Scientist: The target is a YbaB/EbfC DNA-binding family protein from Tsukamurella: MSAEMDRIEARVVHQLGVMRTASEDLDEVRVTVSSPDGSVRVELDGVCALVGLTLTPAALRLDGAVLGRRIVDTCAVAAREVAARRGAVMERFHTDFAEPGSESPVRASNF

The starting design is a 72-residue minibinder: VSASNKAIIISLIKEFAKVAPDDDAEEVADELEANGEDMTPEELRRLIRRLRDSAGDNDKARELADFILKII

Predicted starting complex, target first:
Amino acid sequence: MSAEMDRIEARVVHQLGVMRTASEDLDEVRVTVSSPDGSVRVELDGVCALVGLTLTPAALRLDGAVLGRRIVDTCAVAAREVAARRGAVMERFHTDFAEPGSESPVRASNF
Amino acid sequence: VSASNKAIIISLIKEFAKVAPDDDAEEVADELEANGEDMTPEELRRLIRRLRDSAGDNDKARELADFILKII
């Protein structure tokens, strides 16, 4: 196997490790948001699937249209937070992907 | 899909084609080189699924495709 092929394979192995870390971090994204009045609480996972919904007695006294809009608005806030958390994971991924073979602090080594 | 994510996706596939040179990986890399900057997220997903479906015993290609699908 050529020395050039060995160097390419080492870079790919490192990049796969960085990918695995980012994949795990994305899988762990969970967001919980309450409406401003606290009547509705939603929980989204990292792909914005609704995995939790809590309605207080105050929410149950709302007109159906008002409650529906509040749920939708609360989910929209949660979805923006999911996107922000995914963005933070991806920003770290871009940094780690650009620094091949580094296992020390965030600064690249010039050995 | 952000612009930086798309660029990283293209770069990952091109690097991967260098170590797992089969006809499907080279074809995907060629399509990305020719059209990648202009691909929609949906077009990119179809391309990546093709790479994953053709991976066979290539666990690294399958893992790469799965990660790319997660971030598109």

How does it sit on the target?

Colleague: Every structure and outcome here reflects a computational prediction of the interface, not a measurement. The binder lays helices 1 and 4 against a helical surface. On helix 1, its Ile8 and Leu12 cover a patch formed by target Met19, Phe93, His94 and Phe97, while its Glu15 pairs with target Arg11. On helix 4, binder Leu64, Phe67 and Ile71 supply nonpolar packing, and Glu63 and Lys70 form salt bridges to target Arg20 and Asp27, respectively. This design is our template until a better mutant replaces it.

Scientist: What does F67T do?

Colleague: The modelled interface deteriorates sharply. Binder Phe67 rests against target Met19, Ala22, Ser23 and Phe93, and with threonine there the binder cannot be placed reliably. A small, polar side chain probably cannot fill the space the ring occupies.

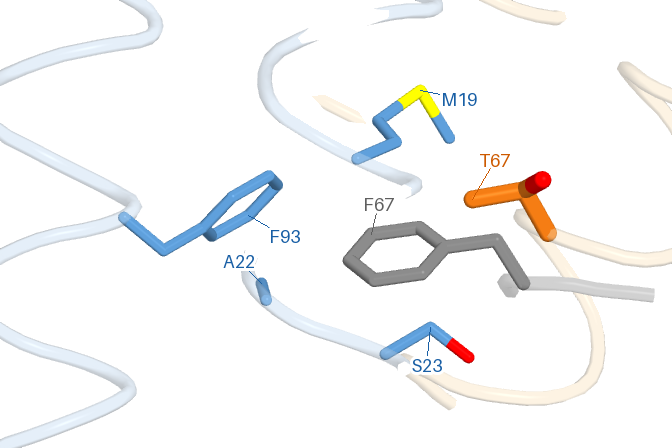
F67T beside target Met19, Ala22, Ser23 and Phe93, with the old side chain gray, the new one orange and target residues blue. Throughout, dashed lines are the polar contacts of just the one model drawn; only those that persist from model to model count as bonds in the text.

Scientist: And K60E with L64T?

Colleague: This mutant is more likely to bind, by the model, and becomes the template. Binder Lys60 lies against target Leu16, whereas Glu60 only grazes Leu16 and Arg20. Thr64 keeps the leucine's contact with target Met19. A negative charge may suit the surroundings of Arg20 better than a positive one, but neither substitution can be credited alone.

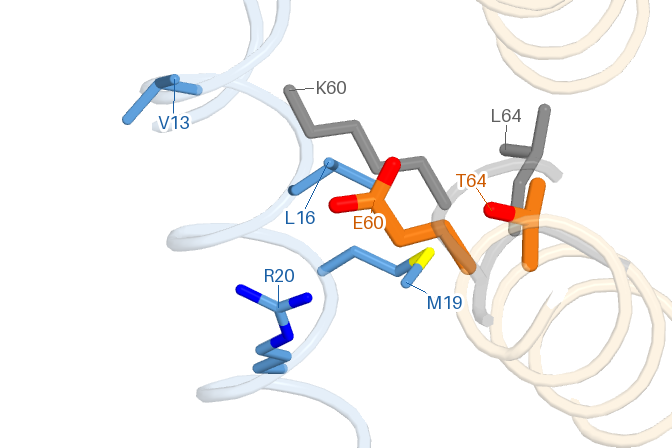
K60E and L64T with target Val13, Leu16, Met19 and Arg20.

Scientist: What about L12F together with F67W?

Colleague: Binding becomes far less likely, by the model. In the template, Leu12 touches target Met19 and Phe97, and Phe67 also leans on Met19. The mutant has no dependable pose. Larger side chains may crowd this shared patch, though either substitution could be responsible.

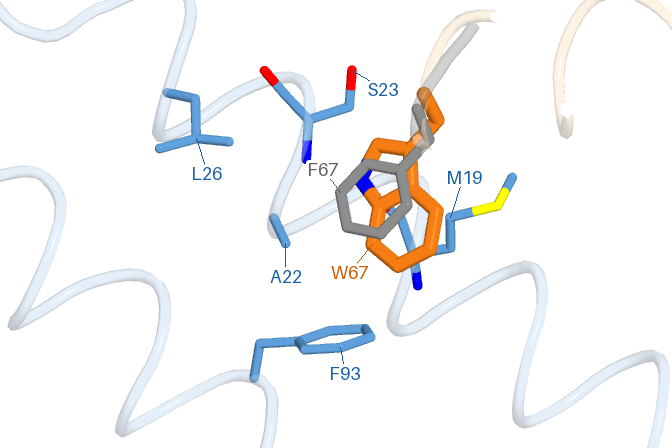
F67W, overlaid on the template's pose, with target Met19, Ala22, Ser23, Leu26 and Phe93.

Scientist: How does S11L with I71F fare?

Colleague: The modelled interface deteriorates greatly. Binder Ser11 just brushes target Phe97, and Ile71 sits against target Met90; after the change, no convincing arrangement emerges. Both substitutions add bulk, perhaps more than the interface can accommodate, but their effects cannot be separated.

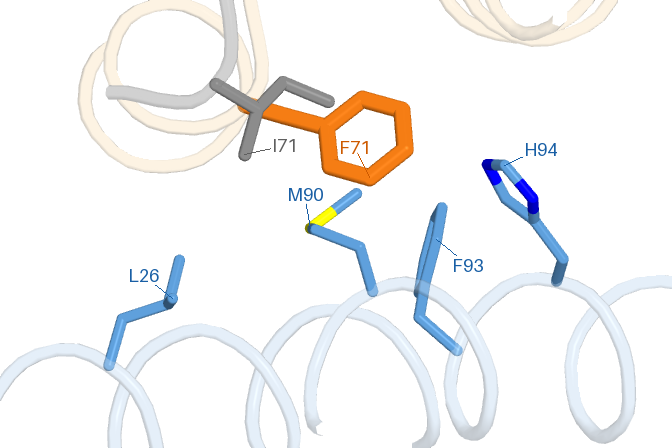
I71F, overlaid on the template's pose, with target Leu26, Met90, Phe93 and His94.

Scientist: What happens with V19I and E63D?

Colleague: The modelled interface holds about steady, so the template stays. Binder Val19 touches target Ile8 and Val12, while Ile19 touches only Val12. The shorter Asp63 keeps the salt bridge to target Arg20 but gives up packing against Met19 and Arg20, and binder Lys70 loses target Leu26. Keeping the charge pair may matter more than that packing.

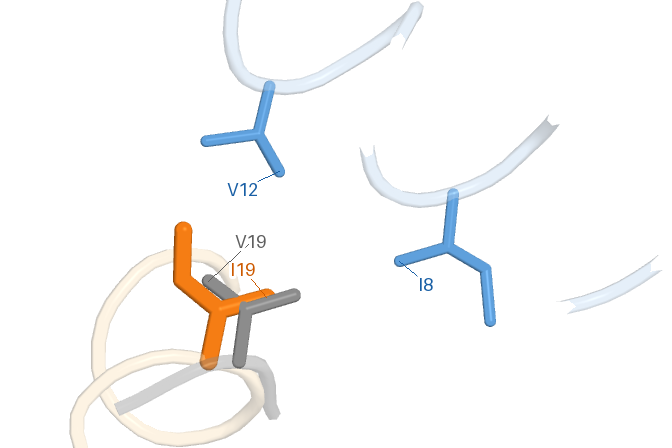
V19I with target Ile8 and Val12.

Scientist: And I8A in the binder?

Colleague: It is about as likely to bind, by the model, and is not carried forward. Ala8 still reaches target Phe93 and Phe97 but loses the isoleucine's contact with His94, and binder Lys70 again slips off target Leu26. A small nonpolar group seems sufficient against these rings.

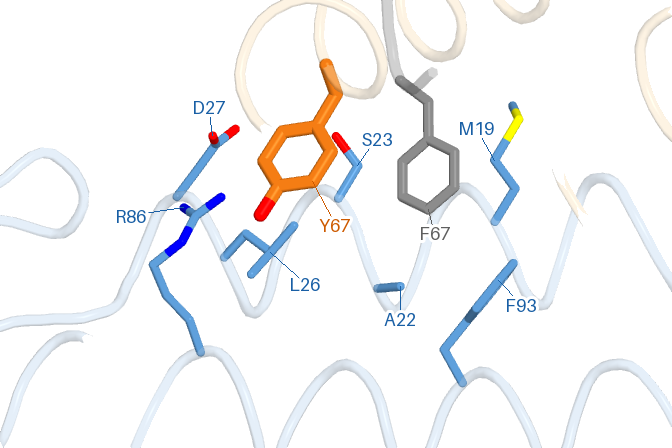
F67Y, overlaid on the template's pose, with target Met19, Ala22, Ser23 and Phe93.

Scientist: What does K18Q do?

Colleague: The modelled interface is essentially unchanged, and the template keeps its lysine. Binder Lys18 sits near target Arg11, which is also positive. Glutamine removes that pairing and settles against target Ile8. The repulsion may simply be weak, as it often is between flexible, exposed side chains.

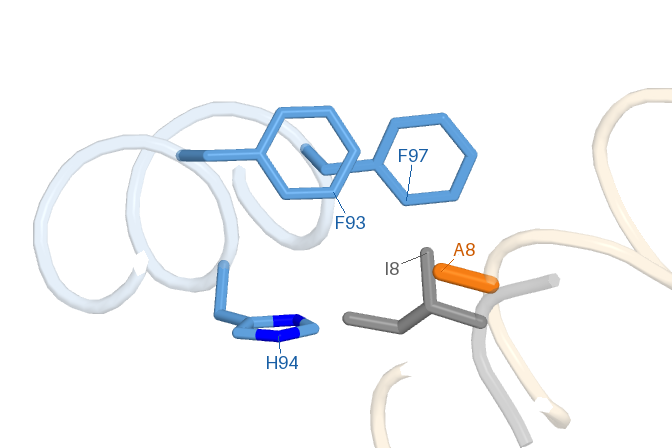
I8A with target Phe93, His94 and Phe97.



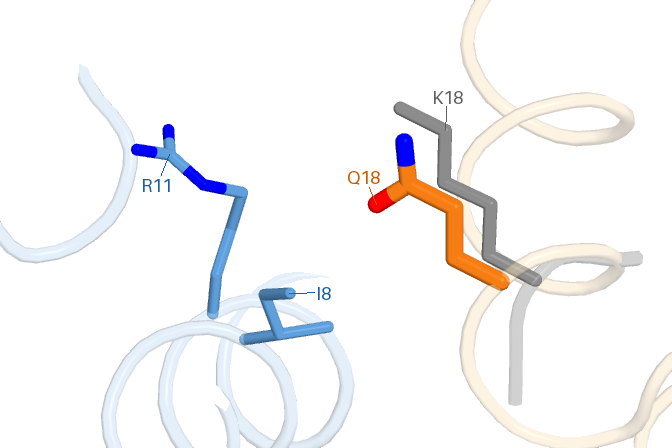
K18Q with target Ile8 and Arg11.

Scientist: Just before I8A in the series, on this same template, comes L12F with F67Y. How does it fare?

Colleague: It is much less likely to bind, by the model. No reliable pose replaces the packing of binder Leu12 and Phe67 around target Met19. Tyrosine's hydroxyl may fit poorly, but L12F also accompanies F67W and could explain both results.

Scientist: What about I8S with E63Q?

Colleague: The modelled interface deteriorates. Binder Ser8 keeps only target Phe93, losing His94 and Phe97. Gln63 offers target Arg20 a hydrogen bond in place of a salt bridge, while binder Glu60 gains contact with target Leu16. Since alanine and aspartate are tolerated at these respective positions, the cost may come from polarity at 8, lost charge at 63, or both.

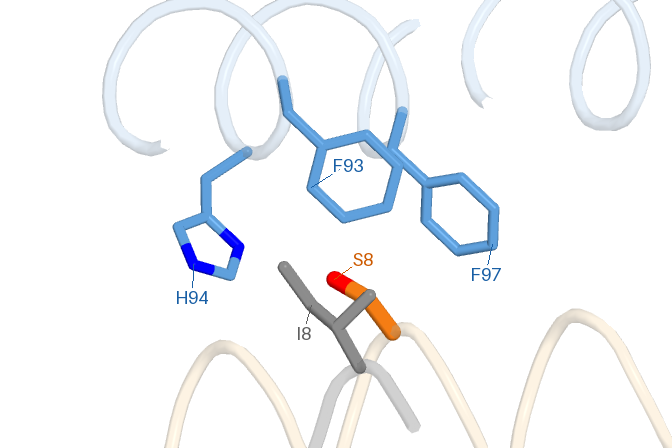
I8S with target Phe93, His94 and Phe97.

Scientist: How does K70R compare?

Colleague: This mutant is less likely to bind, by the model. Binder Lys70 pairs with target Asp27, lies along Leu26, and hydrogen-bonds to Ser23 and the backbone of Arg86. Arginine keeps most of this, but its bond to Ser23 moves to the backbone, and binder Phe67 loses contact with that serine. The broader charged group probably disturbs a close fit.

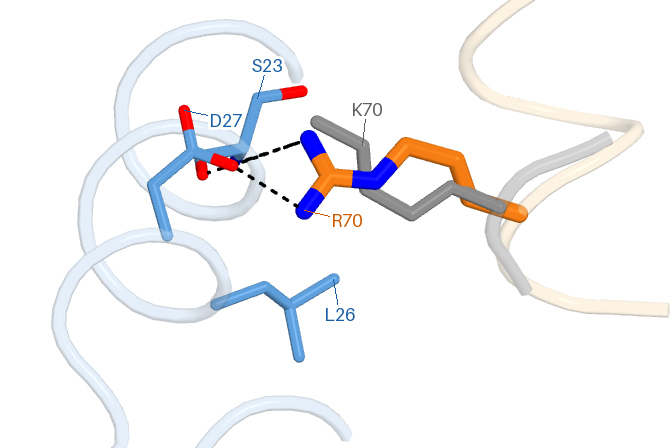
K70R with target Ser23, Leu26 and Asp27.

Scientist: And K70H?

Colleague: The modelled interface deteriorates severely, and the binder's placement becomes uncertain. Histidine is shorter than lysine and mostly uncharged, so it probably cannot reproduce the salt bridge to target Asp27 or the surrounding hydrogen bonds.

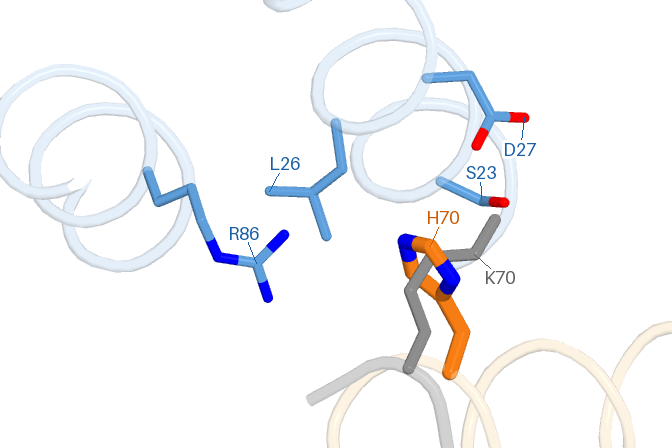
K70H with target Ser23, Leu26, Asp27 and Arg86.

Scientist: What does K70W give?

Colleague: A mutant far less likely to bind, by the model, with no trustworthy pose. Tryptophan could in principle cover target Leu26 as lysine does, but it is bulky and offers no charge to Asp27. The site seems to prefer a slender, positive side chain.

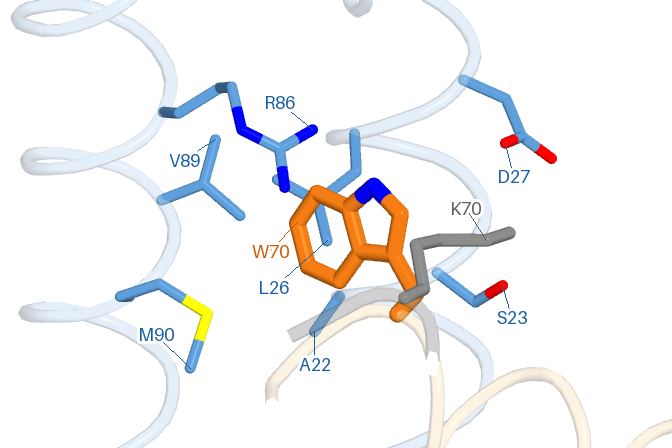
K70W, overlaid on the template's pose, with target Ser23, Leu26, Asp27, Arg86 and Met90.

Scientist: What happens with E15L?

Colleague: The modelled interface improves greatly, and this mutant becomes the template. Binder Glu15 forms a salt bridge to target Arg11; leucine instead nestles among target Val12, Gln15, Leu16 and Phe97. Binder Leu12, Lys18 and Glu60 gain contacts with target Phe93, Val12 and Leu16, respectively. Meanwhile, binder Asn5 loses its hydrogen bond to target His94, and binder Val19 leaves target Val12. Burying this largely nonpolar patch apparently outweighs those losses.

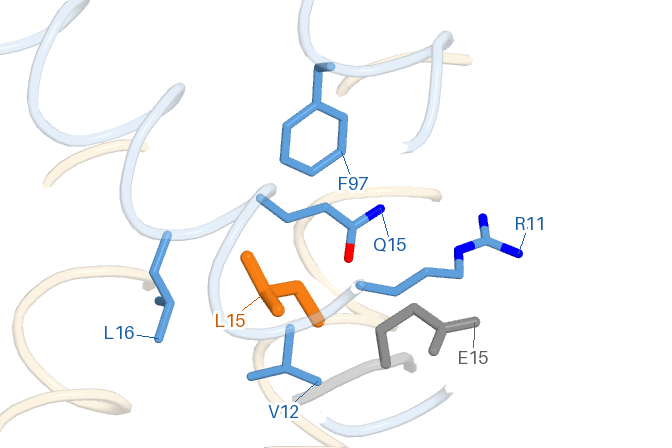
E15L with target Arg11, Val12, Gln15, Leu16 and Phe97.

Scientist: And I8V with I71W?

Colleague: By the model, binding is much less likely. The template's Ile8 meets target Phe93, His94 and Phe97, and its Ile71 meets Met90, but the mutant finds no settled position. Because alanine is tolerated at 8 in the earlier template, the bulky tryptophan is the likelier cause, though no mutant isolates it.

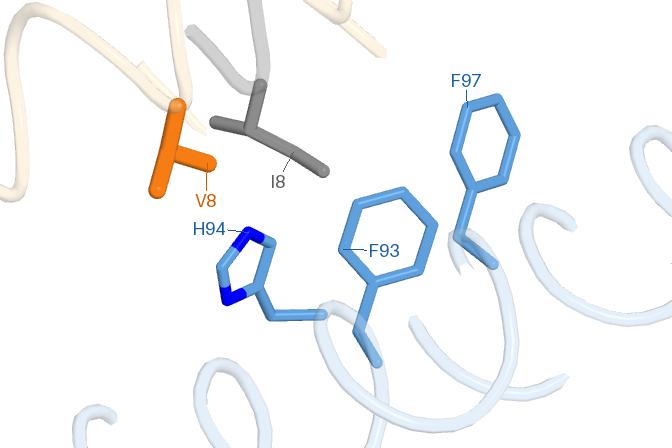
I8V, overlaid on the template's pose, with target Phe93, His94 and Phe97.

Scientist: How about R46E?

Colleague: The modelled interface stays much the same, and the substitution is not kept. Position 46 lies on binder helix 3, where neither arginine nor glutamate makes lasting contact with the target, which probably explains why reversing the charge matters little.

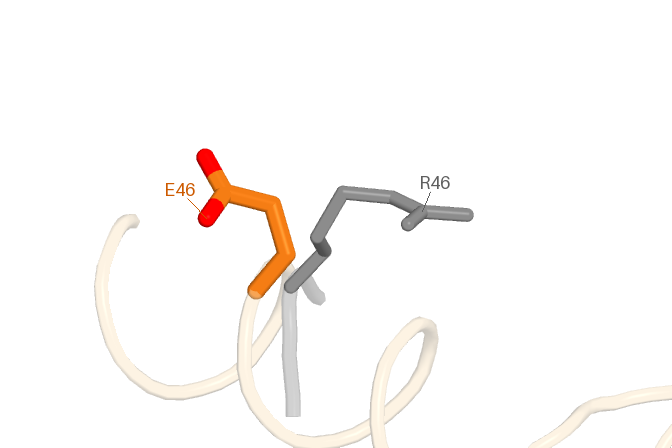
R46E, with no target residue near enough to be drawn.

Scientist: What do S4G and K18Q do together?

Colleague: The mutant is about equally likely to bind, by the model, so the template stands. Binder Ser4 has no consistent partner, and Gly4 only skims target His94. Gln18 keeps the lysine's contact with target Val12 while removing the positive charge near Arg11, again without evident benefit.

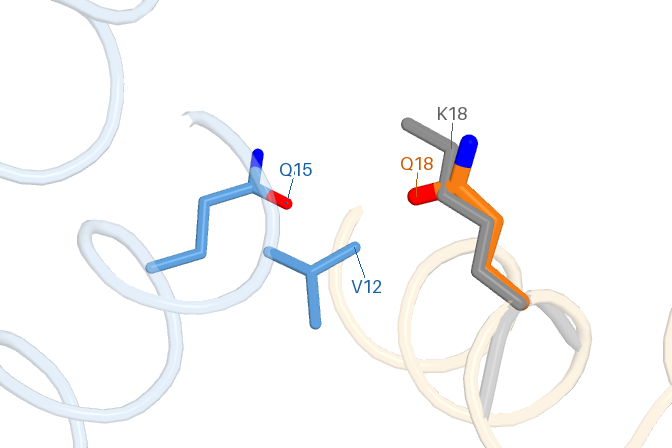
K18Q with target Val12 and Gln15.

Scientist: Which design comes out best overall?

Colleague: The one carrying E15L, K60E and L64T. Its interface is confidently predicted, and by the model it is far more likely to bind than the starting design: VSASNKAIIISLIKLFAKVAPDDDAEEVADELEANGEDMTPEELRRLIRRLRDSAGDNDEARETADFILKII

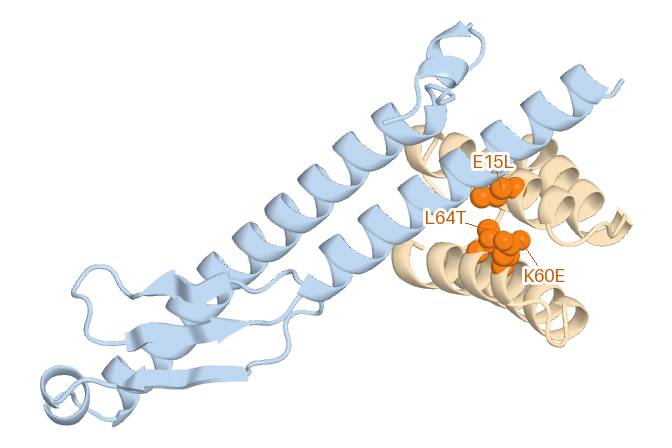
The whole final complex, with the target pale blue, the binder pale orange and the side chains changed by E15L, K60E and L64T as orange spheres.

Scientist: So what does this target want from a binder?

Colleague: The predictions favor a nonpolar face on helix 1. Binder Leu15 covers target Val12, Gln15, Leu16 and Phe97, while binder Leu12 and Ile8 meet Phe93 and Phe97, with alanine apparently enough at 8. On helix 4, they favor Phe67 against target Met19, Ala22, Ser23 and Phe93, Ile71 against Met90, lysine at 70 for the polar site around target Asp27, and probably an acidic residue at 63 facing target Arg20. Binder Glu60 and Thr64 are favored as a pair, while the changes tried at 4, 18, 19 and 46 make little difference.

The predictions argue against threonine at 67 and against arginine, histidine or tryptophan at 70. They also disfavor combining a polar residue at 8 with a neutral one at 63, and adding aromatic bulk at 12, 67 or 71, although that evidence comes only from paired substitutions.